# Side-chain requirements of a minibinder for a Rhodobacterales hemin receptor

The site on the hemin receptor from Rhodobacterales posed a problem of mixed chemistry. Its helices displayed aliphatic side chains among threonines, histidines and charged residues, so a binder had to cover nonpolar surface while accommodating polar groups that would otherwise face water.

Target sequence: MLTQTEIASIRSSWLAVATDRDRAGEVFYDNLFRTAPETKSMFNTSARVQGRKLMETLAIVVDGLDQFDALLPTLRHLGKTHAALGVRPEHYDIVGATLIKTLRDTAGGKFGPQEDAAWRKAYGTIADIMKAAD

Starting minibinder, 82 residues: GRLSEAEKERRIEAAKRELQEKAARLTRENPGLRIRAKAVVLGPDEGLVFYKISGPPSAEIRRRLERAREEFLDRAKAIERR

Co-folded model of the target and the binder:
């Protein structure tokens, strides 16, 4: 469970990232494909479209951090769908590392160790829920 | 027929607006409640609907919100499969 301080750190850094969501989404997929080029074959739409969908999802998650139970059924469903599409547990690790780097790269100095830890905790919770849904 | 990616996006955005309008109507009709709806569609069965609610919704309001979520997800699934 995230503390109020952890939620505040996430929301503060997210406000900086969300100033230009399209750029943040592009940076994410640039980082992902540079680091794990084998993941390219898992997407059938452009990096721009995928980046927008990811940033919209993050915006929803960040807004819901203080009402997280409302997200659980959808996260469980997404985990089942991803497993059916061939997403493996180690893919969640790759995506998590890429996300943290992207947030650091795009948060304009609003991303230090406290934000890093808070985002890692939030992502780990989400990834665990999605992996367990399979 | 098959829909272009741009046409799918337009229809998904229209569905999101309808969902948001239902939440806005519930907010106007029920003093003490504020309901905002947010949604994203990642694929045909990959929809997320989140209601941020301030105030205590009645059982009737909860049923209306769940019905709206189901309608949105069904519509999004149909759009994405075309």
């Amino acid at each position: 469970m995230l503390t109020q301080t952890e939620i505040a750190s996430i929301r503060s850094s997210w406000l900086a990232v969300a100033t230009d969501r399209d750029r943040a989404g592009e940076v994410f997929y640039d980082n992902l494909f540079r680091t794990a080029p084998e993941t390219k074959s898992m997407f059938n739409t452009s990096a721009r479209v995928q980046g927008r969908k990811l940033m919209e999802t993050l915006a929803i998650v960040v807004d819901g951090l203080d009402q997280f139970d409302a997200l659980l059924p959808t996260l469980r469903h997404l985990g089942k769908t991803h497993a059916a599409l061939g997403v493996r547990p180690e893919h969640y690790d790759i995506v998590g590392a890429t996300l943290i780097k992207t947030l650091r790269d795009t948060a304009g100095g609003k991303f230090g160790p406290q934000e890093d830890a808070a985002w890692r905790k939030a992502y780990g919770t989400i990834a665990d829920i999605m992996k367990a849904a399979d | 027929g098959r829909l272009s990616e741009a046409e799918k996006e337009r229809r998904i955005e229209a569905a999101k607006r309808e969902l948001q309008e239902k939440a806005a109507r519930l907010t106007r009709e029920n003093p003490g409640l504020r309901i905002r709806a947010k949604a994203v569609v990642l694929g045909p069965d990959e929809g997320l609907v989140f209601y941020k609610i301030s105030g205590p919704p009645s059982a009737e309001i909860r049923r209306r919100l769940e019905r709206a979520r189901e309608e949105f997800l069904d519509r999004a699934k149909a759009i994405e499969r075309r």

In the starting model, two binder strands lay across the site. Binder Val40, Leu48 and Phe50 surrounded target Ile60, while binder Lys38 and Lys52 paired with target Asp63. All structures, and all effects of mutation on binding, were computed rather than measured. Each variant was compared with the parent sequence, meaning the best design up to that point.

## E5D+L48P

Predicted affinity fell with E5D+L48P. On the binder's second strand, Leu48 had rested against target Ile60 and Thr74, whereas proline reached only Thr74 and may also have distorted the strand. In the first helix, Asp5 lost a marginal contact with target Thr45.

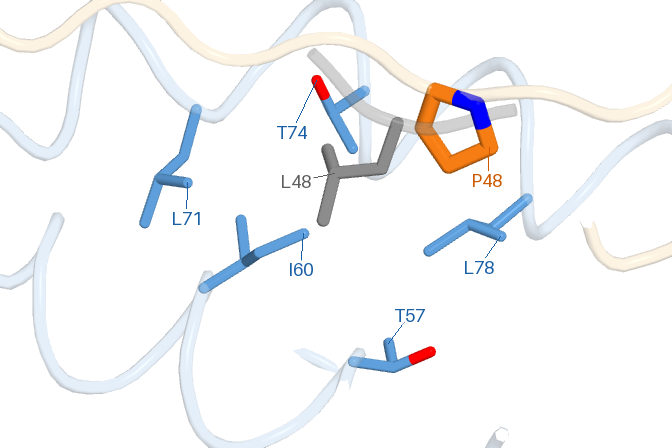
L48P, with the old side chain in gray, the new in orange, and target residues including Ile60 and Thr74 in blue. The close-ups each come from a single predicted structure, whose polar contacts are dashed; some don't hold up in repeat predictions, and the text doesn't count them.

## K38R+K52E

The K38R+K52E variant was predicted to bind far more weakly and could not be placed reliably on the target. Both strand lysines had formed salt bridges with target Asp63, and Lys52 another with Asp66. A glutamate facing these carboxylates was plausibly repelled, although its effect was not isolated.

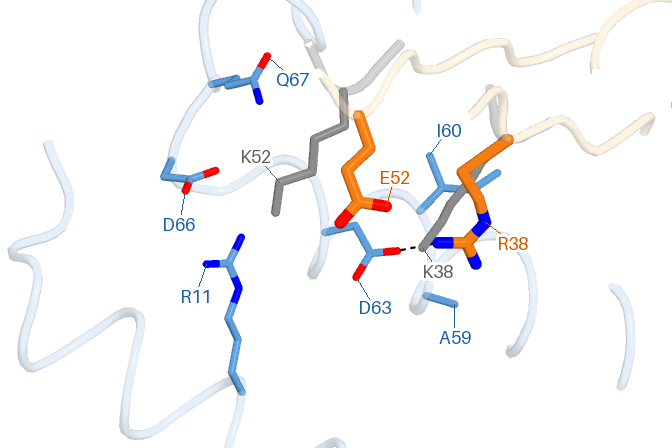
K38R+K52E near target Ile60, Asp63 and Asp66.

## D45E+R69K

D45E+R69K was predicted to be neutral and was not retained. Binder loop residue 45 exchanged a backbone hydrogen bond to target His77 for glancing contacts with His77 and Thr81. Residue 69, in the binder's second helix, lost its faint contact with target Thr74.

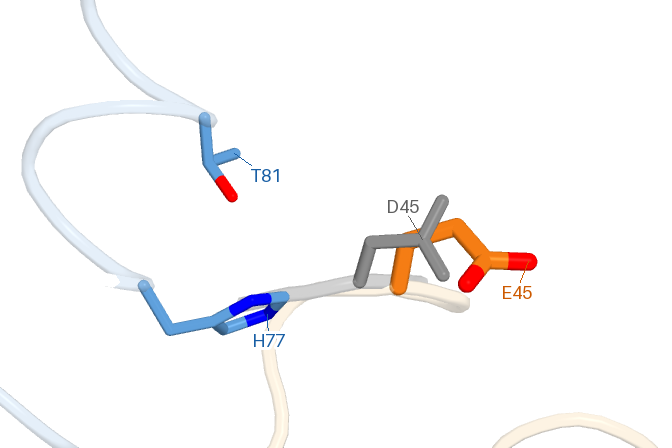
D45E beside target His77 and Thr81.

## L48Y

L48Y was predicted to destabilize the complex. The leucine had packed against target Ile60 and Thr74, but tyrosine gave no dependable binding geometry. Its hydroxyl may have been costly to bury in these largely nonpolar surroundings.

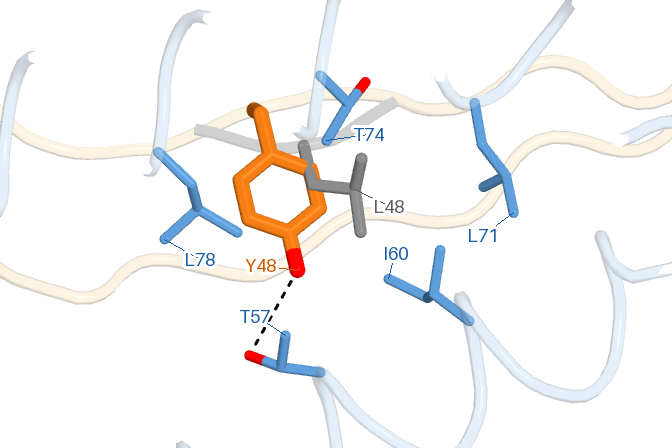
L48Y among target Ile60, Thr74 and Leu78.

## F50Y

With F50Y, predicted affinity fell. Phe50, on the binder's second strand, had fitted against target Ile60, Asp63, Gly64, Ala70 and Leu71. The variant's placement was uncertain, but this snug patch probably offered an added hydroxyl neither room nor a partner.

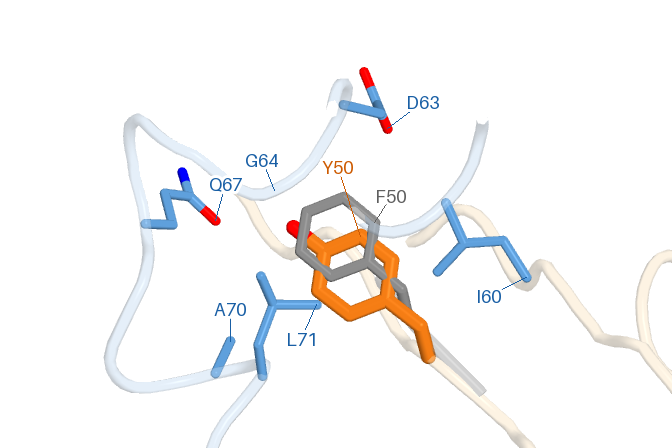
F50Y with target Ile60, Gly64, Ala70 and Leu71.

## K52N+I53L

The second-strand pair K52N+I53L was predicted to be deleterious. Asn52 formed hydrogen bonds with target Asp63 and Gln67 but gave up the salt bridges to Asp63 and Asp66. Because binder residue 53 kept its backbone bond to target Gln67, the lost charge seemed the likelier cause.

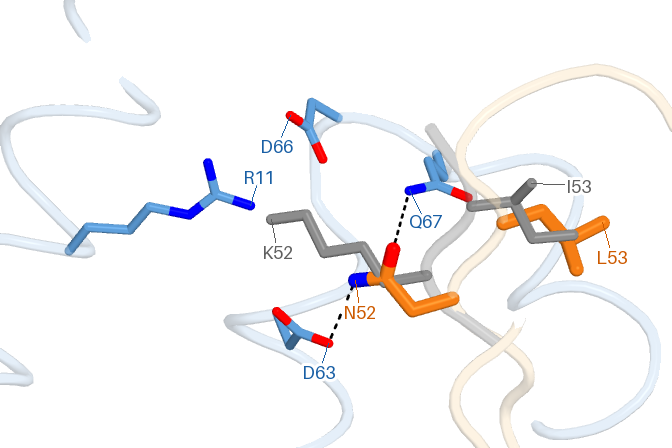
K52N+I53L facing target Asp63, Asp66 and Gln67.

## E5S+K38Q

E5S+K38Q left predicted affinity essentially unchanged, and the parent sequence was kept. Binder Gln38 lay against target Ile60 and Asp63 without the former salt bridge, suggesting that this ion pair was dispensable. Binder Ser5 no longer brushed target Thr45.

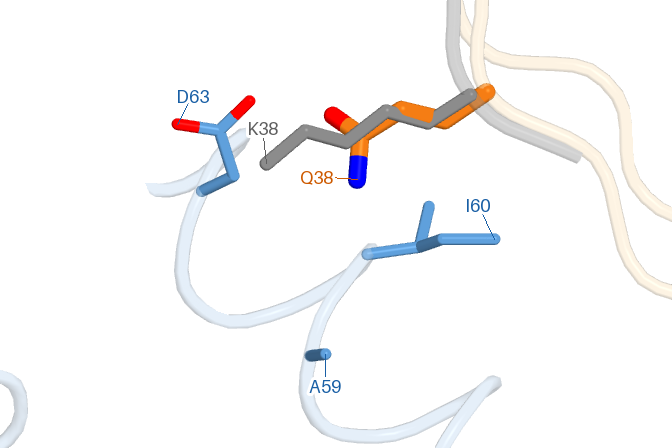
K38Q beside target Ala59, Ile60 and Asp63.

## E46Q+K52R

Predicted affinity rose with E46Q+K52R, which became the parent sequence. Binder Arg52 preserved the salt bridges to target Asp63 and Asp66 and added packing against Gln67, though it remained near the like charge of target Arg11. Its broad guanidinium group may have suited this acidic, polar patch.

At the other end of the strand, Gln46 traded contact with target Thr81 and a hydrogen bond to His82 for contact with Leu85. Binder Asp45 and Leu48 gained packing against target Thr81 and Leu78, respectively, while binder Leu42 lost its backbone bond to target Lys53. Neither mutation could be credited alone.

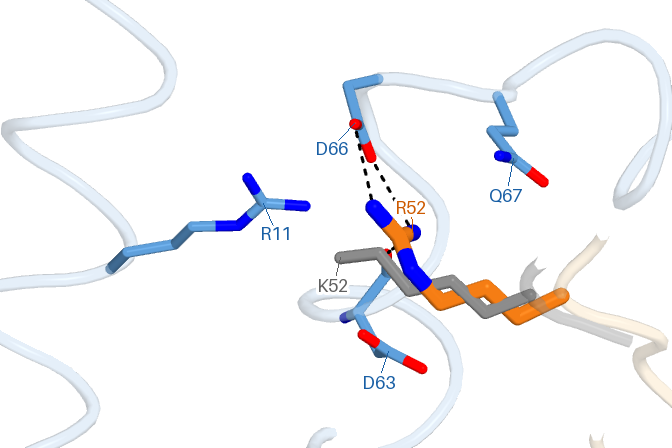
K52R with target Arg11, Asp63, Asp66 and Gln67.

## K38R+Y51F

K38R+Y51F was predicted to be beneficial, and both mutations were carried forward. The contacts did not explain the gain: arginine met target Ile60 and Asp63 as lysine had, and phenylalanine, like tyrosine, only grazed target Gln67 and Ala70 from the second strand.

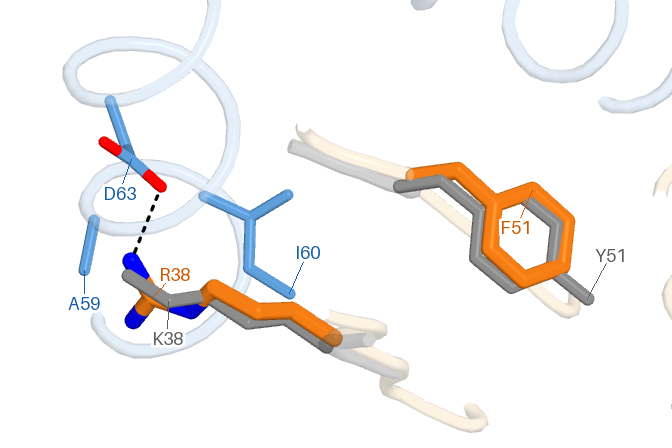
K38R+Y51F, shown with target Ala59, Ile60 and Asp63.

## V40S

The V40S variant was predicted to bind more tightly and became the parent sequence. On the first strand, serine relinquished valine's contact with target Ile60, stayed against Glu56 and Thr57, and formed a hydrogen bond to Thr57. Binder Glu5 and Glu9 gained salt bridges to target Lys53 and Arg52, respectively, and the backbone of binder Leu42 bonded to target Gln50. A small hydroxyl side chain apparently satisfied the threonine and may have let the neighboring surfaces settle together.

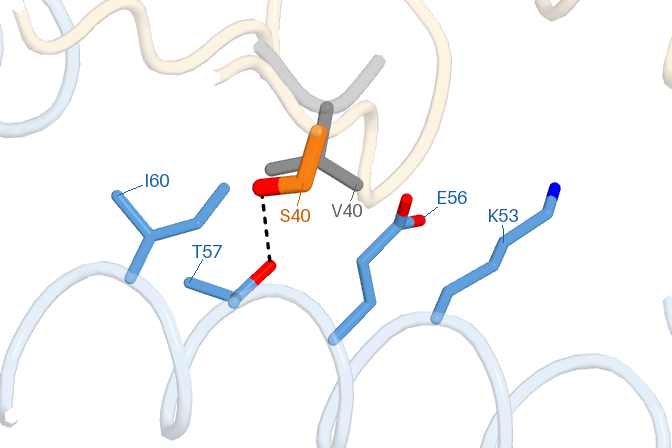
V40S near target Glu56, Thr57 and Ile60.

## A39Y+L48Q

Predicted affinity fell steeply with A39Y+L48Q. Binder Leu48 had packed against target Ile60, Thr74 and Leu78, whereas glutamine only skimmed Ile60 and Leu78, probably a poor setting for an amide. On the first strand, Tyr39 lost alanine's slight contacts with target Glu56 and Ile60. The salt bridges from binder Glu5 and Glu9 also disappeared, and new contacts at target Pro73 and His77 evidently did not compensate.

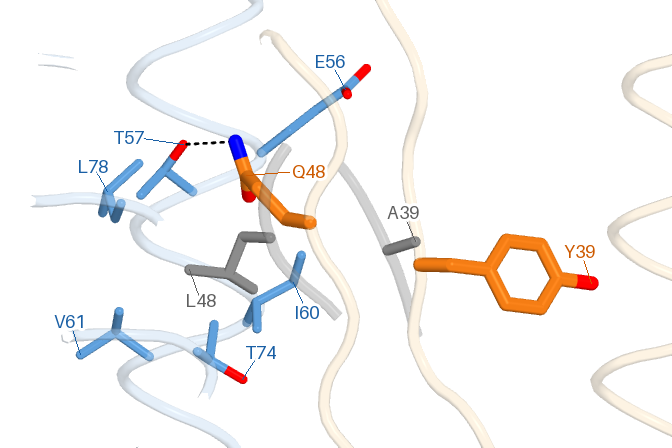
A39Y+L48Q with target Glu56, Ile60, Thr74 and Leu78.

## F51K

F51K was predicted to destabilize the complex severely. Both side chains made only marginal contact with target Gln67 and Ala70, yet the binder lost its Glu5 salt bridge and its backbone bonds to target Gln50 and Gln67. The aromatic ring may have supported the binder's own fold, and through it the interface.

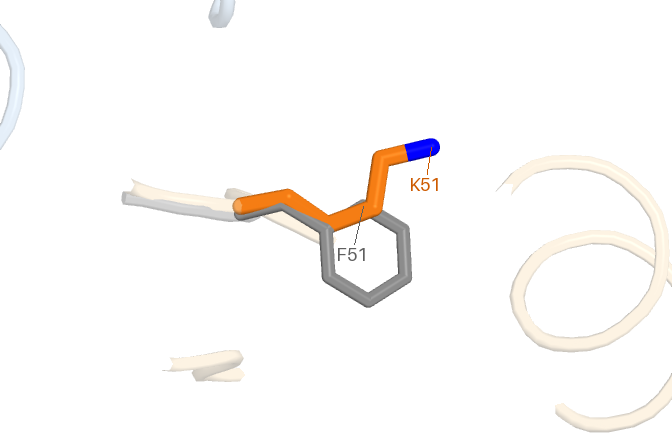
F51K, with no target residue near enough to be drawn.

## E9I+L73I

The helical mutations E9I+L73I were predicted to be neutral and were not adopted. Binder residue 9 lost its salt bridge to target Arg52, while residue 73 remained against target His77. Binder Glu5 gained contact with target Val49.

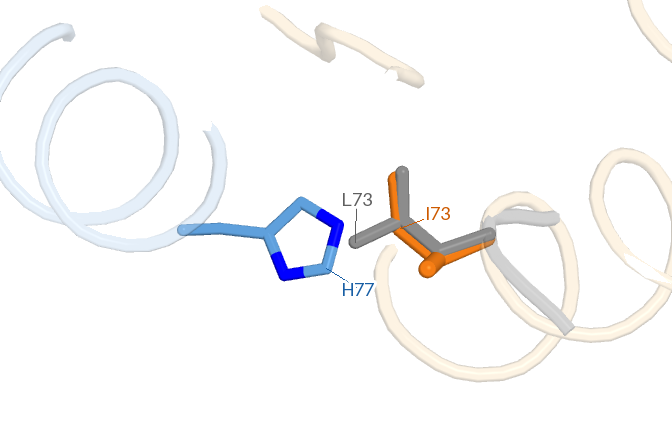
L73I beside target His77.

## E9T+I53V

Predicted affinity held steady with E9T+I53V, so the parent sequence stood. The bridge to target Arg52 was again lost without evident cost. Binder Val53 kept the hydrogen bond to target Gln67, which relied on the backbone.

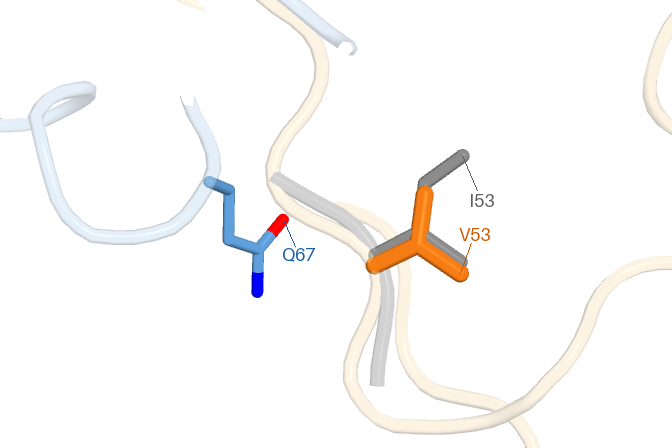
I53V beside target Gln67.

## V49L+I53V

Weaker binding was predicted for V49L+I53V. These second-strand residues retained their backbone bonds to target Thr74 and Gln67, but binder Glu5 and Glu80 lost their salt bridges to target Lys53. Since I53V had been tolerated in another pairing, the larger Leu49 was the likelier cause, perhaps through altered packing within the binder.

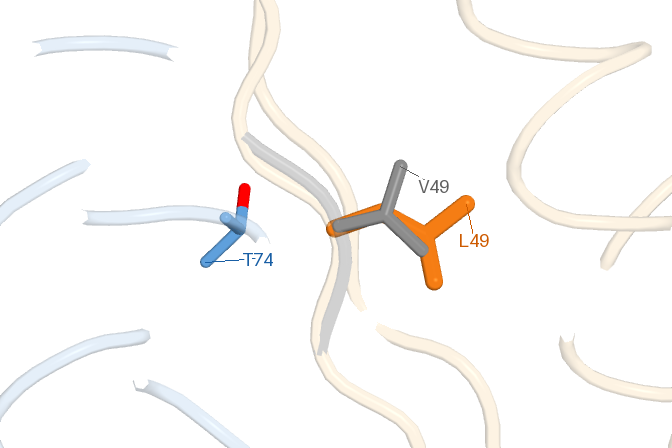
V49L beside target Thr74.

## R38E+L48F

R38E+L48F was predicted to bind about as tightly as the parent sequence, which was retained. Binder Phe48 kept leucine's partners and also reached target Thr57, Val61, Leu71 and Leu75, while binder Glu38 replaced the salt bridge to target Asp63 with a like-charge approach. Better packing may have offset the repulsion, but the two effects were not separated.

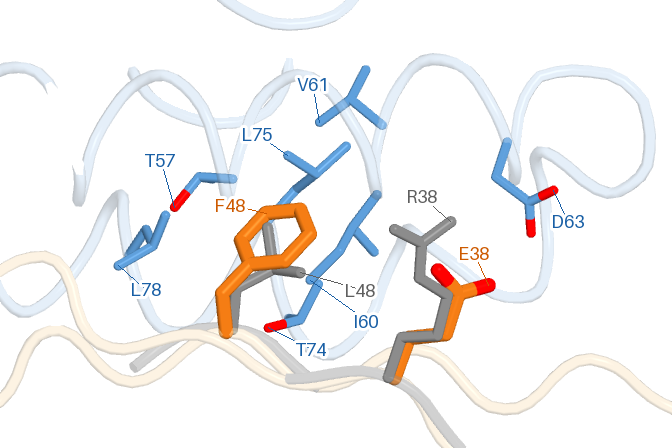
R38E+L48F among target Ile60, Val61, Asp63, Leu75 and Leu78.

## R38I+F51Y

R38I+F51Y was predicted to be strongly deleterious. Binder Ile38 still touched target Ile60 but lost Asp63, which paired with binder Arg36 instead, and binder Tyr51 remained peripheral. Contacts from binder Glu5 to target Lys53 and from binder Leu42 to target Leu54 also vanished. These changes did not readily explain so large a decline.

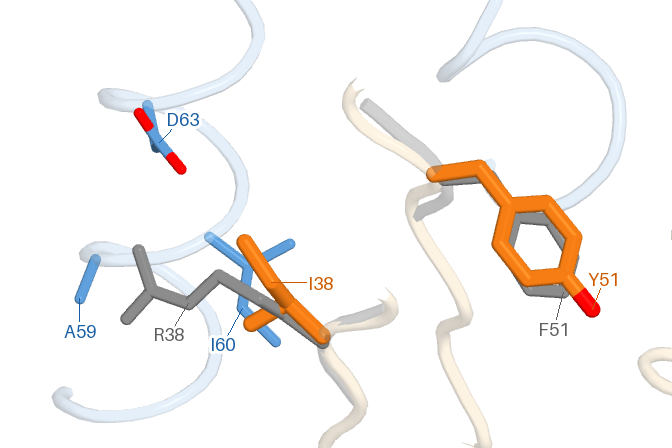
R38I+F51Y, shown with target Ala59, Ile60 and Asp63.

## K38R+V40S+E46Q+Y51F+K52R

The best design combined these five mutations. It was predicted to bind far more tightly than the starting minibinder, and its interface was modelled with confidence.

Final sequence: GRLSEAEKERRIEAAKRELQEKAARLTRENPGLRIRARASVLGPDQGLVFFRISGPPSAEIRRRLERAREEFLDRAKAIERR

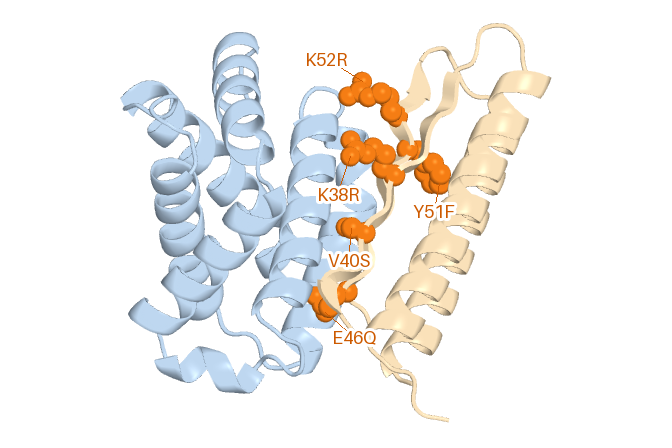
The final complex, with the target in pale blue, the binder in pale orange, and side chains that differ from the start as orange spheres.

## What the predictions favored

The predictions favored a nonpolar center, with binder Leu48 and Phe50 covering the surface around target Ile60, Leu71 and Leu78. Phenylalanine was tolerated at binder position 48 alongside R38E. Beside this center, they favored a small hydrogen-bonding residue, binder Ser40, opposite target Thr57, and a cation at binder position 52 opposite target Asp63 and Asp66. The best design carried arginine at both 52 and 38, although the need for charge at 38 was less consistent. An aromatic residue at 51 and valine at 49 appeared to support the binder strand that hydrogen-bonded to the target, whereas the salt bridge from binder Glu9 seemed expendable.

Among binder substitutions, the predictions argued directly against tyrosine at 48 or 50 and lysine at 51. Paired mutations also cautioned against proline or glutamine at 48, leucine at 49, isoleucine at 38, and a neutral or acidic residue at 52.